Side-chain changes in a minibinder against a Planctomycetaceae protein

The target was a carboxypeptidase regulatory-like domain-containing protein from Planctomycetaceae: MKFSGYSMIVPCCIFLLMTGCSGGAPEFSEKLTPVTGTVTVNGKPTPGVAVTFTPEAGTSGTGGHAVTDEQGKYQVLHRTDQAGIQPGKYLVTFSKITQKDGTPIPEGKGLADVDWMQGIPPQYSKAENSKVKAEIAETPANIDFELKF

The starting design was a three-helix minibinder of 79 residues: SKEEIRKLVVKFMRRNEPFFMMIFLLVLGKEITKEDWKELRELAYEAVEEYKREHPSLSEDLLFYLVKEEVVYRFFRRR

Folding the sequences together gives this model.
């Protein structure tokens, strides 16, 4: 196995153990804190913003990810795609990928298929530059992010 | 058909962009590049094709779950 971690996320080993199972994806059993919110860019709720929660030193867990809907609202998903994230302190980064001319990625195309650029500046989109943090407790949270640039 | 597989792969990749961004930061401590996206897409295509051939009745949700786990495994096993 190439991953170090606290669960078997490598499909080869897990797949062999799971070959007798039917139905959907395995459920993650660790308790996750629900986190929702809104992302605004220059005062406007902004759709299609990917939001990444990366654990800081001292936080156990695998982080969380989200993408904002048409109203700029997001719900954090754990690595397992279940709603929520482990409690802890997180660095937050934002991404909104566009084509080089600033237009959205065409339907039927992905990031491997087009020339794209990051539409969110490095102060929010690069982990080494972001100063946006979130502290997640055990109680559900609503966390709004305002990006100005 | 190859076009059906291609459409599934694009859908899979678009749905999982935030996940791959997260896992790259978590595991490698780096931002995902276009070359990484191309490698992930190639691995996804191979996995979708293999699962569809061997298990043609898989639901889309189960297929995508299995493909995501396989792509992660294959991408990171050499690193």
């Amino acid at each position: 196995m190439k991953f170090s971690g606290y669960s078997m996320i490598v499909p080869c080993c897990i797949f062999l153990l799971m070959t007798g199972c039917s139905g959907g994806a395995p459920e993650f059993s660790e308790k996750l804190t629900p986190v929702t919110g809104t992302v605004t860019v220059n005062g406007k709720p902004t759709p299609g913003v990917a939001v990444t929660f990366t654990p800081e030193a001292g936080t156990s867990g695998t982080g969380g990810h989200a993408v904002t809907d048409e109203q700029g609202k997001y719900q954090v998903l754990h690595r397992t795609d279940q709603a929520g994230i482990q409690p802890g302190k997180y660095l937050v980064t934002f991404s909104k990928i566009t084509q080089k001319d600033g237009t959205p990625i065409p339907e039927g195309k992905g990031l491997a298929d087009v020339d794209w650029m990051q539409g969110i500046p490095p102060q929010y989109s690069k982990a080494e530059n972001s100063k946006v943090k979130a502290e997640i407790a055990e109680t559900p949270a609503n966390i709004d992010f305002e990006l100005k640039f | 058909s190859k076009e059906e597989i291609r459409k599934l792969v694009v859908k899979f990749m678009r749905r999982n962009e935030p996940f791959f961004m997260m896992i790259f930061l978590l595991v490698l401590g780096k931002e995902i590049t276009k070359e990484d996206w191309k490698e992930l897409r190639e691995l996804a295509y191979e996995a979708v094709e293999e699962y569809k051939r061997e298990h043609p009745s898989l639901s889309e949700d189960l297929l995508f779950y299995l493909v995501k786990e396989e792509v992660v495994y294959r991408f990171f096993r050499r690193r």

At the outset, the binder's first helix lay across target strands bearing Thr52 and His65, reaching Arg79 in a neighbouring loop. A long target loop, from Ile105 to Trp116, met both the first and second helices, while the third helix formed a salt bridge to target Asp81. All structures and effects on binding described here were computed, and none was measured in an experiment. Each step changed the best binder so far, the incumbent, and was compared with it.

The first step, E31L, was predicted to weaken binding greatly. Binder Glu31, in the loop after the first helix, had formed a salt bridge with target Lys126, and the variant could not be placed reliably. Leucine has no charge to offer a lysine, so the starting arrangement may have depended on that pairing.

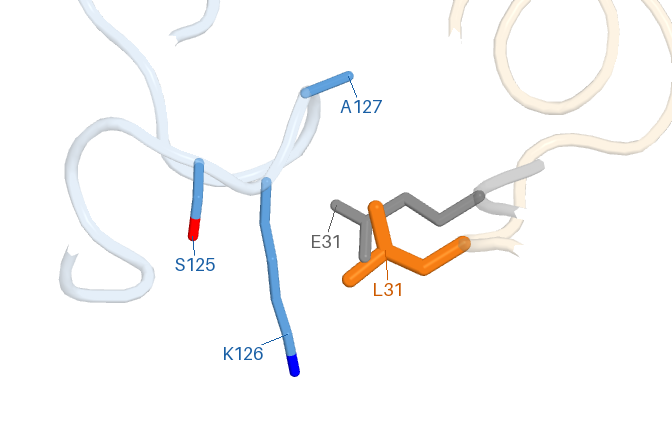
E31L near target Ser125, Lys126 and Ala127, with the old side chain gray, the new one orange and target residues blue. Only one of the repeated predictions is pictured each time, with dashes for its possible hydrogen bonds; a bond that most other predictions lack is treated as absent in the text.

R14Y came out far behind in the prediction. From the first helix, binder Arg14 had rested against target Ile105 and hydrogen-bonded to the backbone of Pro106 and Lys109. No dependable complex emerged with tyrosine, whose rigid ring and lone hydroxyl probably could not replace a flexible arginine donating to neighbouring carbonyls.

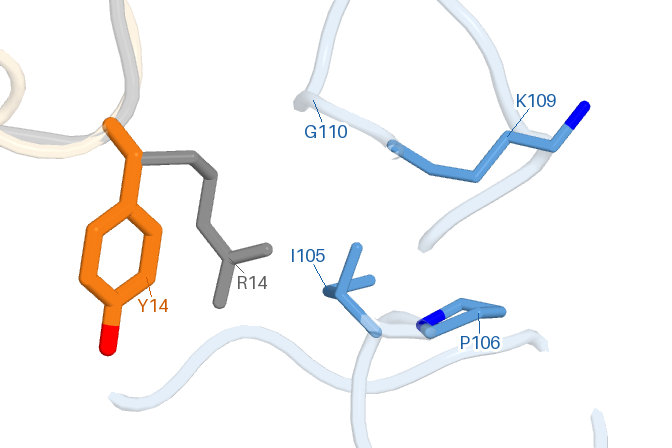
R14Y laid onto the earlier design's pose, beside target Ile105, Pro106, Lys109 and Gly110.

With P18M/L66M, predicted binding fell sharply. Binder Pro18, in the first helix, had sat against target Ala50 and His65, whereas Leu66 in the third helix had no lasting contact. Methionine may have been too long for the proline's place, but the variant's position was uncertain and neither change was tested alone.

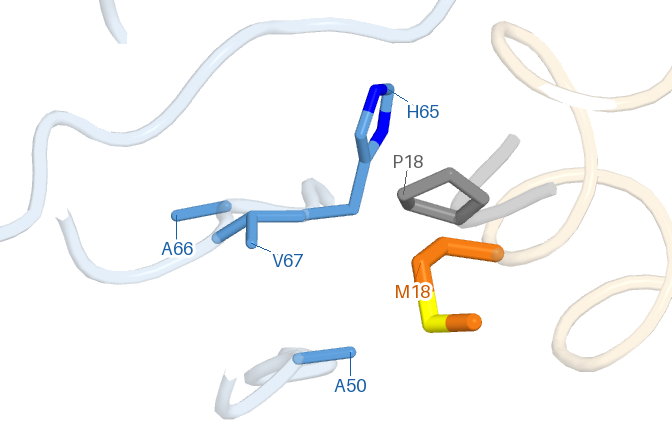
P18M with target Ala50, His65, Ala66 and Val67.

R41K/L62E came out ahead in the prediction and became the incumbent. In the second helix, binder Lys41 preserved the arginine's contact with target Ala112 and its salt bridge to Asp113. In the third, Glu62 gave up the leucine's contact with target Gly24. Binder Pro18 also gained target Val67, while binder Tyr65 left target Pro26. Glutamate may suit a position open to water, though these contacts do not clearly explain the gain.

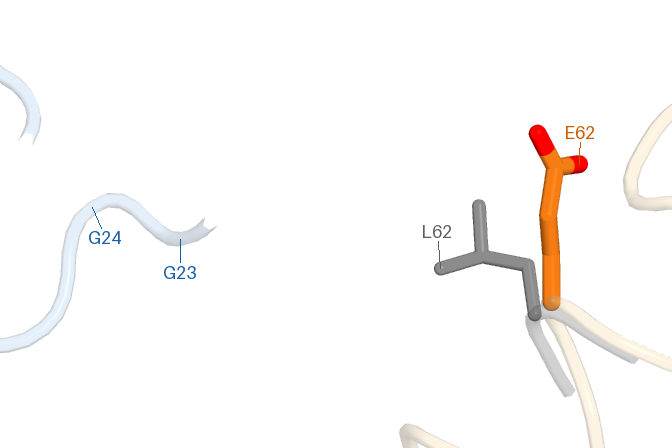
L62E beside target Gly23 and Gly24.

The pair E31L/S57N was predicted to weaken binding severely. Binder Glu31 had still been paired with target Lys126, and binder Ser57, in the loop before the third helix, had no regular partner. The variant found no trustworthy placement. Its resemblance to the first step points to the lost salt bridge, without clearing S57N.

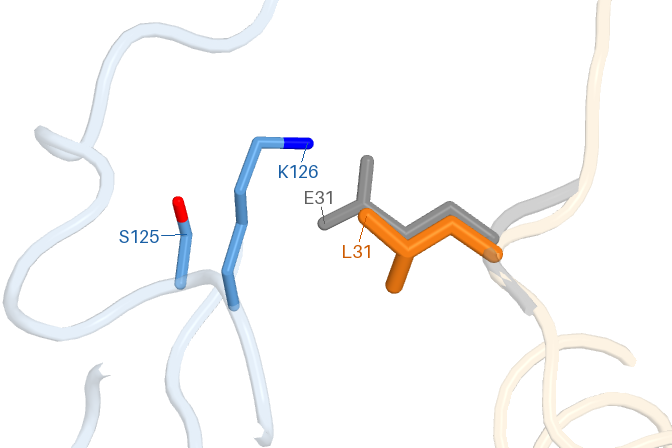
E31L laid onto the earlier design's pose, near target Ser125 and Lys126.

I32P was predicted to strengthen binding and was carried forward. This binder loop residue only grazed target Trp116, as either isoleucine or proline. Elsewhere, binder Tyr65 gained target Thr80, while binder Pro18, Phe19 and Met22 lost target Ala50, His65 and Gly63, respectively. Proline restricts the backbone, so the benefit may have come from shaping the connection between the first two helices.

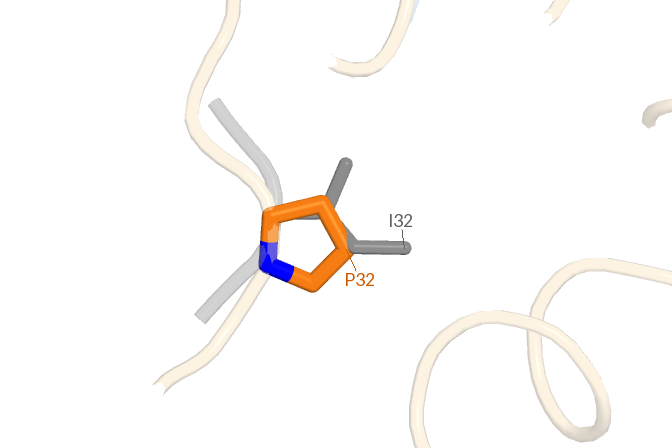
I32P, with no target residue close enough to be drawn.

L26N/D61K came out ahead in the prediction, and both changes were kept. Binder Leu26, late in the first helix, had touched target Pro55 and Thr62; asparagine retained only Thr62. Binder position 61, in the third helix, had no persistent contact before or after. Binder Met22 regained target Gly63, and binder Glu69 settled against target Arg79. Less bulk at position 26 might have helped the helix seat, but the charge reversal at 61 could also have contributed.

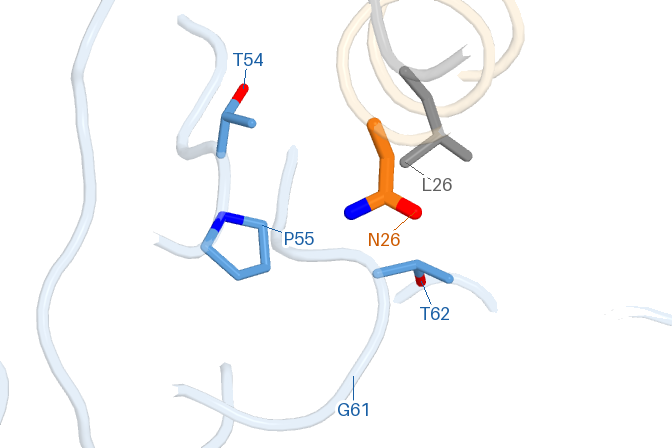
L26N with target Thr54, Pro55, Gly61 and Thr62.

K7R left predicted binding about the same and was not adopted. Neither side chain at this first-helix position engaged the target consistently, and the positive charge was conserved. Binder Arg14 lost its packing against target Lys109, at no evident cost.

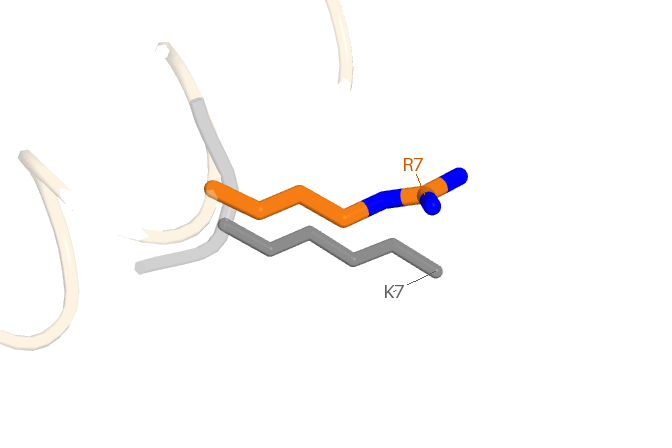
K7R, with no target residue near enough to be shown.

For K34P/Y51F, the prediction was weaker binding. Both changes lay in the second helix. Binder Pro34 still met target Trp116 but lacked the lysine's salt bridge to Asp115, and binder Phe51 lost the tyrosine's faint contact with target Ile14. The binder shifted, breaking the hydrogen bond from its Glu31 to target Gln118. The missing salt bridge is a plausible cause, although proline's effect on the backbone and the change at 51 cannot be excluded.

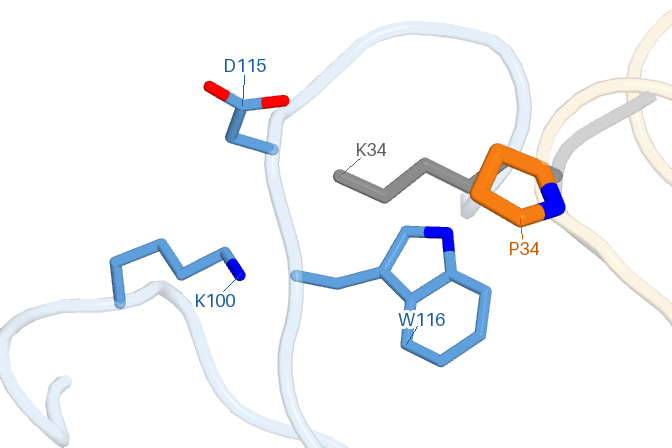
K34P beside target Lys100, Asp115 and Trp116.

N26Q/E69D fell far behind the incumbent in the prediction. Binder Gln26 stayed against target Thr62 and added a hydrogen bond to its backbone. In the third helix, however, Asp69 lost the glutamate's packing and salt bridge with target Arg79, which also parted from binder Ile23. Aspartate carries the same charge on a shorter side chain, suggesting that reach mattered here, though the two changes were not separated.

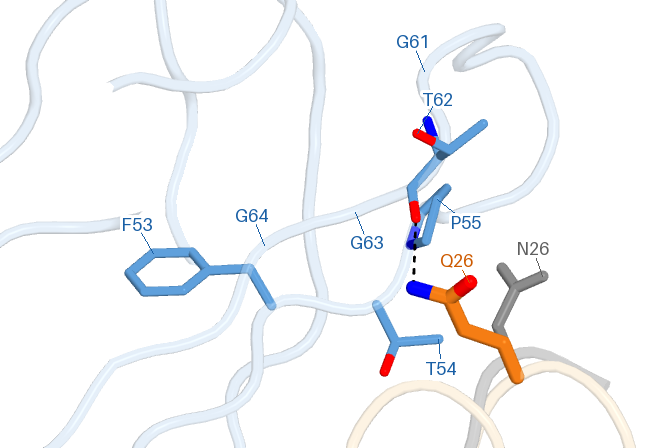
N26Q among target Phe53 to Pro55 and Gly61 to Gly64.

On its own, F19L was predicted to weaken binding. Binder Phe19, in the first helix, had leaned on target Arg79; leucine kept that contact and added His65. Yet the binder moved, and its Pro18 and Met22 lost target His65 and Gly63, respectively. A flat aromatic ring can lie favorably against arginine, and may have held the helix in a way leucine could not.

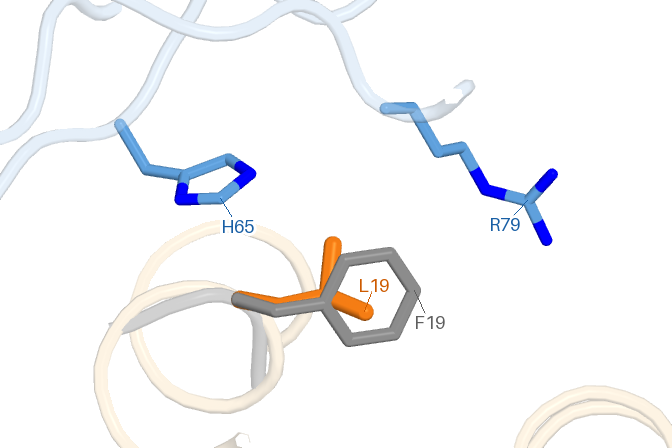
F19L with target His65 and Arg79.

L25M/E54K finished about level in the prediction, so the incumbent stayed. Binder Met25, in the first helix, met target Thr52 as leucine had, and position 54 in the second helix remained without a stable partner. New hydrogen bonds, from binder Glu17 to the backbone of target Leu111 and from binder Glu31 to target Ser95, brought no net advantage. Either hydrophobic side chain seemed adequate at 25.

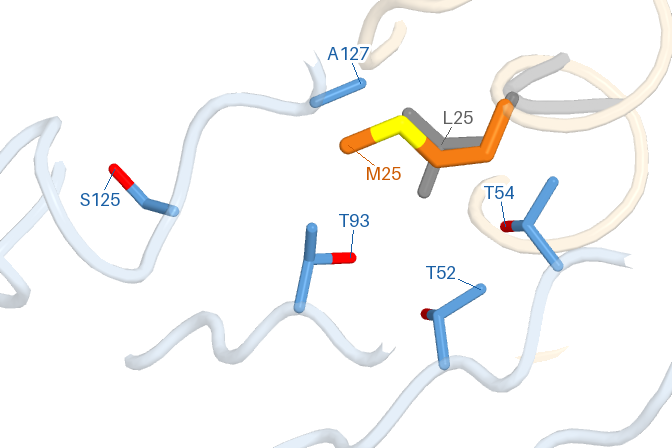
L25M near target Thr52, Thr54, Thr93, Ser125 and Ala127.

F24G/S57N was predicted to weaken binding by a wide margin. Neither binder position held a consistent target contact before or after, yet the binder shifted and its Pro18, Met22 and Ile23 lost target His65, Gly63 and Arg79, respectively. Glycine removes a large side chain and favors helices poorly, so the first helix may have lost internal support. The loop change S57N was never tested alone and could share the blame.

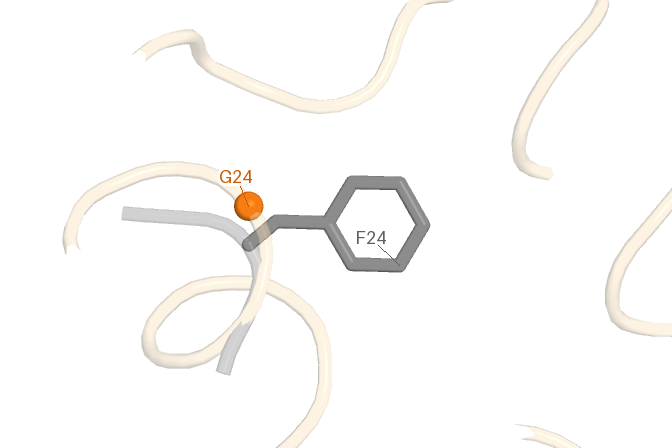
F24G, with no target residue within drawing distance.

E31L, applied to this incumbent, left predicted binding essentially unchanged and was not retained. Binder Glu31 now hydrogen-bonded to target Gln118 instead of pairing with Lys126, and leucine merely brushed target Ser95, Gln118 and Ser125. The same change had been very costly when it removed a salt bridge. The glutamate's value therefore appeared to depend on its partner and on the rest of the design.

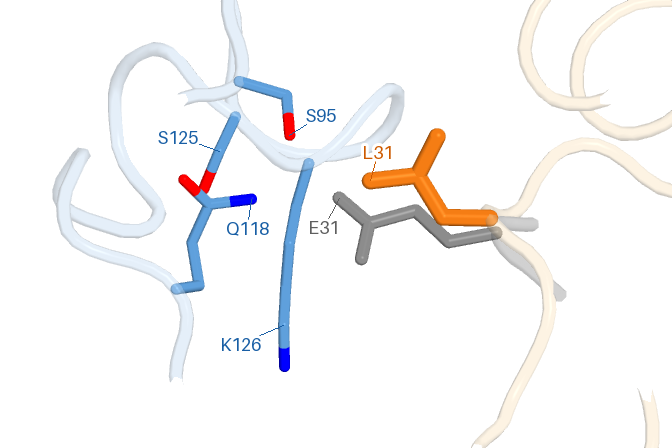
E31L with target Ser95, Gln118, Ser125 and Lys126.

The prediction for S1G/N26A roughly matched the incumbent, which was kept. The binder's first residue stayed clear of the interface, and its Ala26 touched target Thr62 as asparagine had. Binder Ile23 also reached Thr62, binder Glu31 traded target Gln118 for Lys126, and binder Glu69 lost packing against target Arg79. The amide at position 26 thus seemed dispensable.

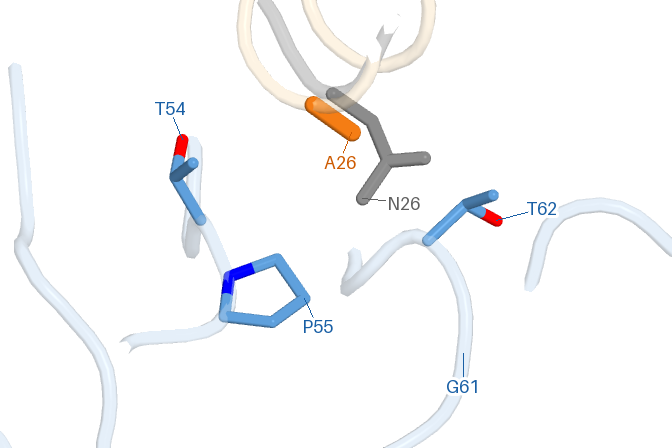
N26A beside target Thr54, Pro55, Gly61 and Thr62.

M22N/E69K came out far behind in the prediction. From the first helix, binder Met22 had spanned target Thr52, Gly63, Gly64, His65 and Arg79; the shorter, polar asparagine kept only His65. Binder Lys69 lost the glutamate's salt bridge to target Arg79 and only skimmed target Gly24 and Ala25 in a shifted complex. Both reduced packing and a positive charge in place of the arginine's partner could have contributed.

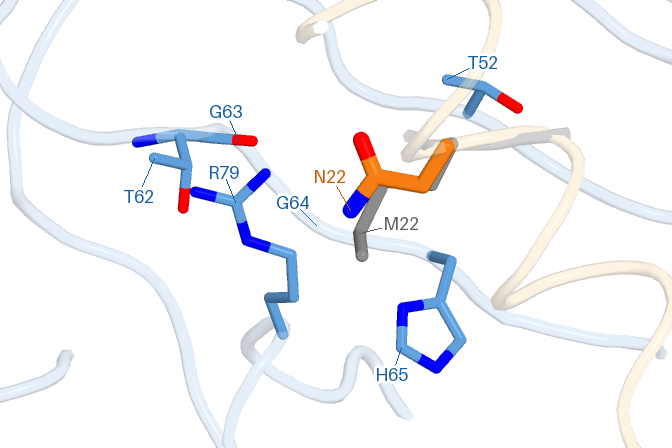
M22N among target Thr52, Thr62 to His65, and Arg79.

M21L/M22T was predicted to weaken binding. Binder position 21, also in the first helix, remained marginal, lightly touching target Thr52 and Ser95 and, as leucine, Ala50. Binder Thr22 retained only target Thr52. The binder moved, and its Ile23 and Glu69 lost their packing with target Arg79. A short, branched threonine probably could not cover the surface that methionine had, although M21L may have played a part.

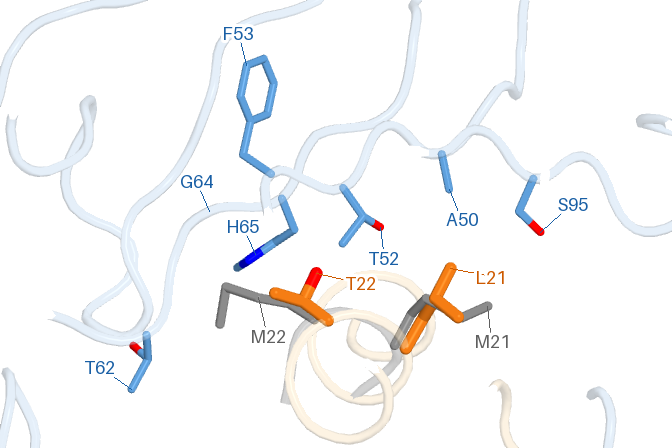
M21L/M22T with target residues including Ala50, Thr52, His65 and Ser95.

With I23A/E70Q, the design came out behind in the prediction. Trimming binder Ile23, in the first helix, removed its contact with target Arg79, while position 70 in the third helix had no sustained contact in either form. Binder Tyr65 also lost target Thr80, and binder Lys68 lost its hydrogen bond to the Arg79 backbone. New hydrogen bonds from binder Asn26 to target Thr54 and Thr62 did not compensate. A looser hold on the Arg79 loop is a likely explanation, though neither change was isolated.

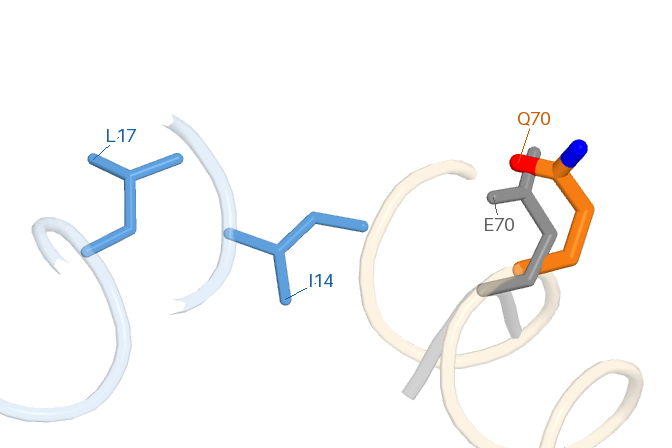
E70Q near target Ile14 and Leu17.

The best design overall carried L26N/I32P/R41K/D61K/L62E and came out far ahead of the start in the prediction, with a confidently modelled interface: SKEEIRKLVVKFMRRNEPFFMMIFLNVLGKEPTKEDWKELKELAYEAVEEYKREHPSLSEKELFYLVKEEVVYRFFRRR

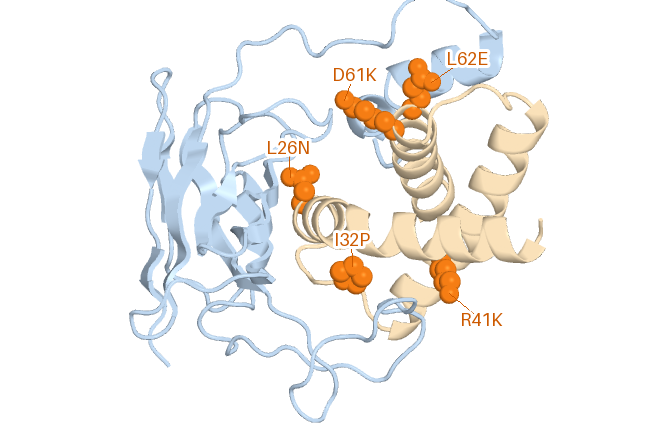
The whole final complex, with the target pale blue, the binder pale orange and side chains that differ from the start as orange spheres.

For this target, the predictions favor a binder that covers the strands around Thr52 and His65 while surrounding Arg79. On the binder, that means a compact Pro18, an aromatic Phe19, a long hydrophobic Met22, a bulky Ile23 and leucine or methionine at 25, with glutamate at 69 long enough to reach the arginine. The long target loop favors binder Arg14 for its backbone and positive side chains at 34 and 41 for target Asp115 and Asp113. Binder Trp37 against target Leu111 and Trp116, and binder Lys68 opposite target Asp81, also belong to the modelled interface, though neither was varied.

The predictions further favor proline at binder position 32 and accept asparagine or alanine at 26, while glutamate is the safer choice at 31. They argue against shortening binder residues 22, 23 or 69, reversing the charge at 69, or putting glycine at 24, though those warnings rest on paired changes. Tyrosine at 14 and leucine at 19 were each disfavored alone. Extra hydrogen bonds from position 26 did not rescue predicted binding when the packing around target His65 and Arg79 was disturbed.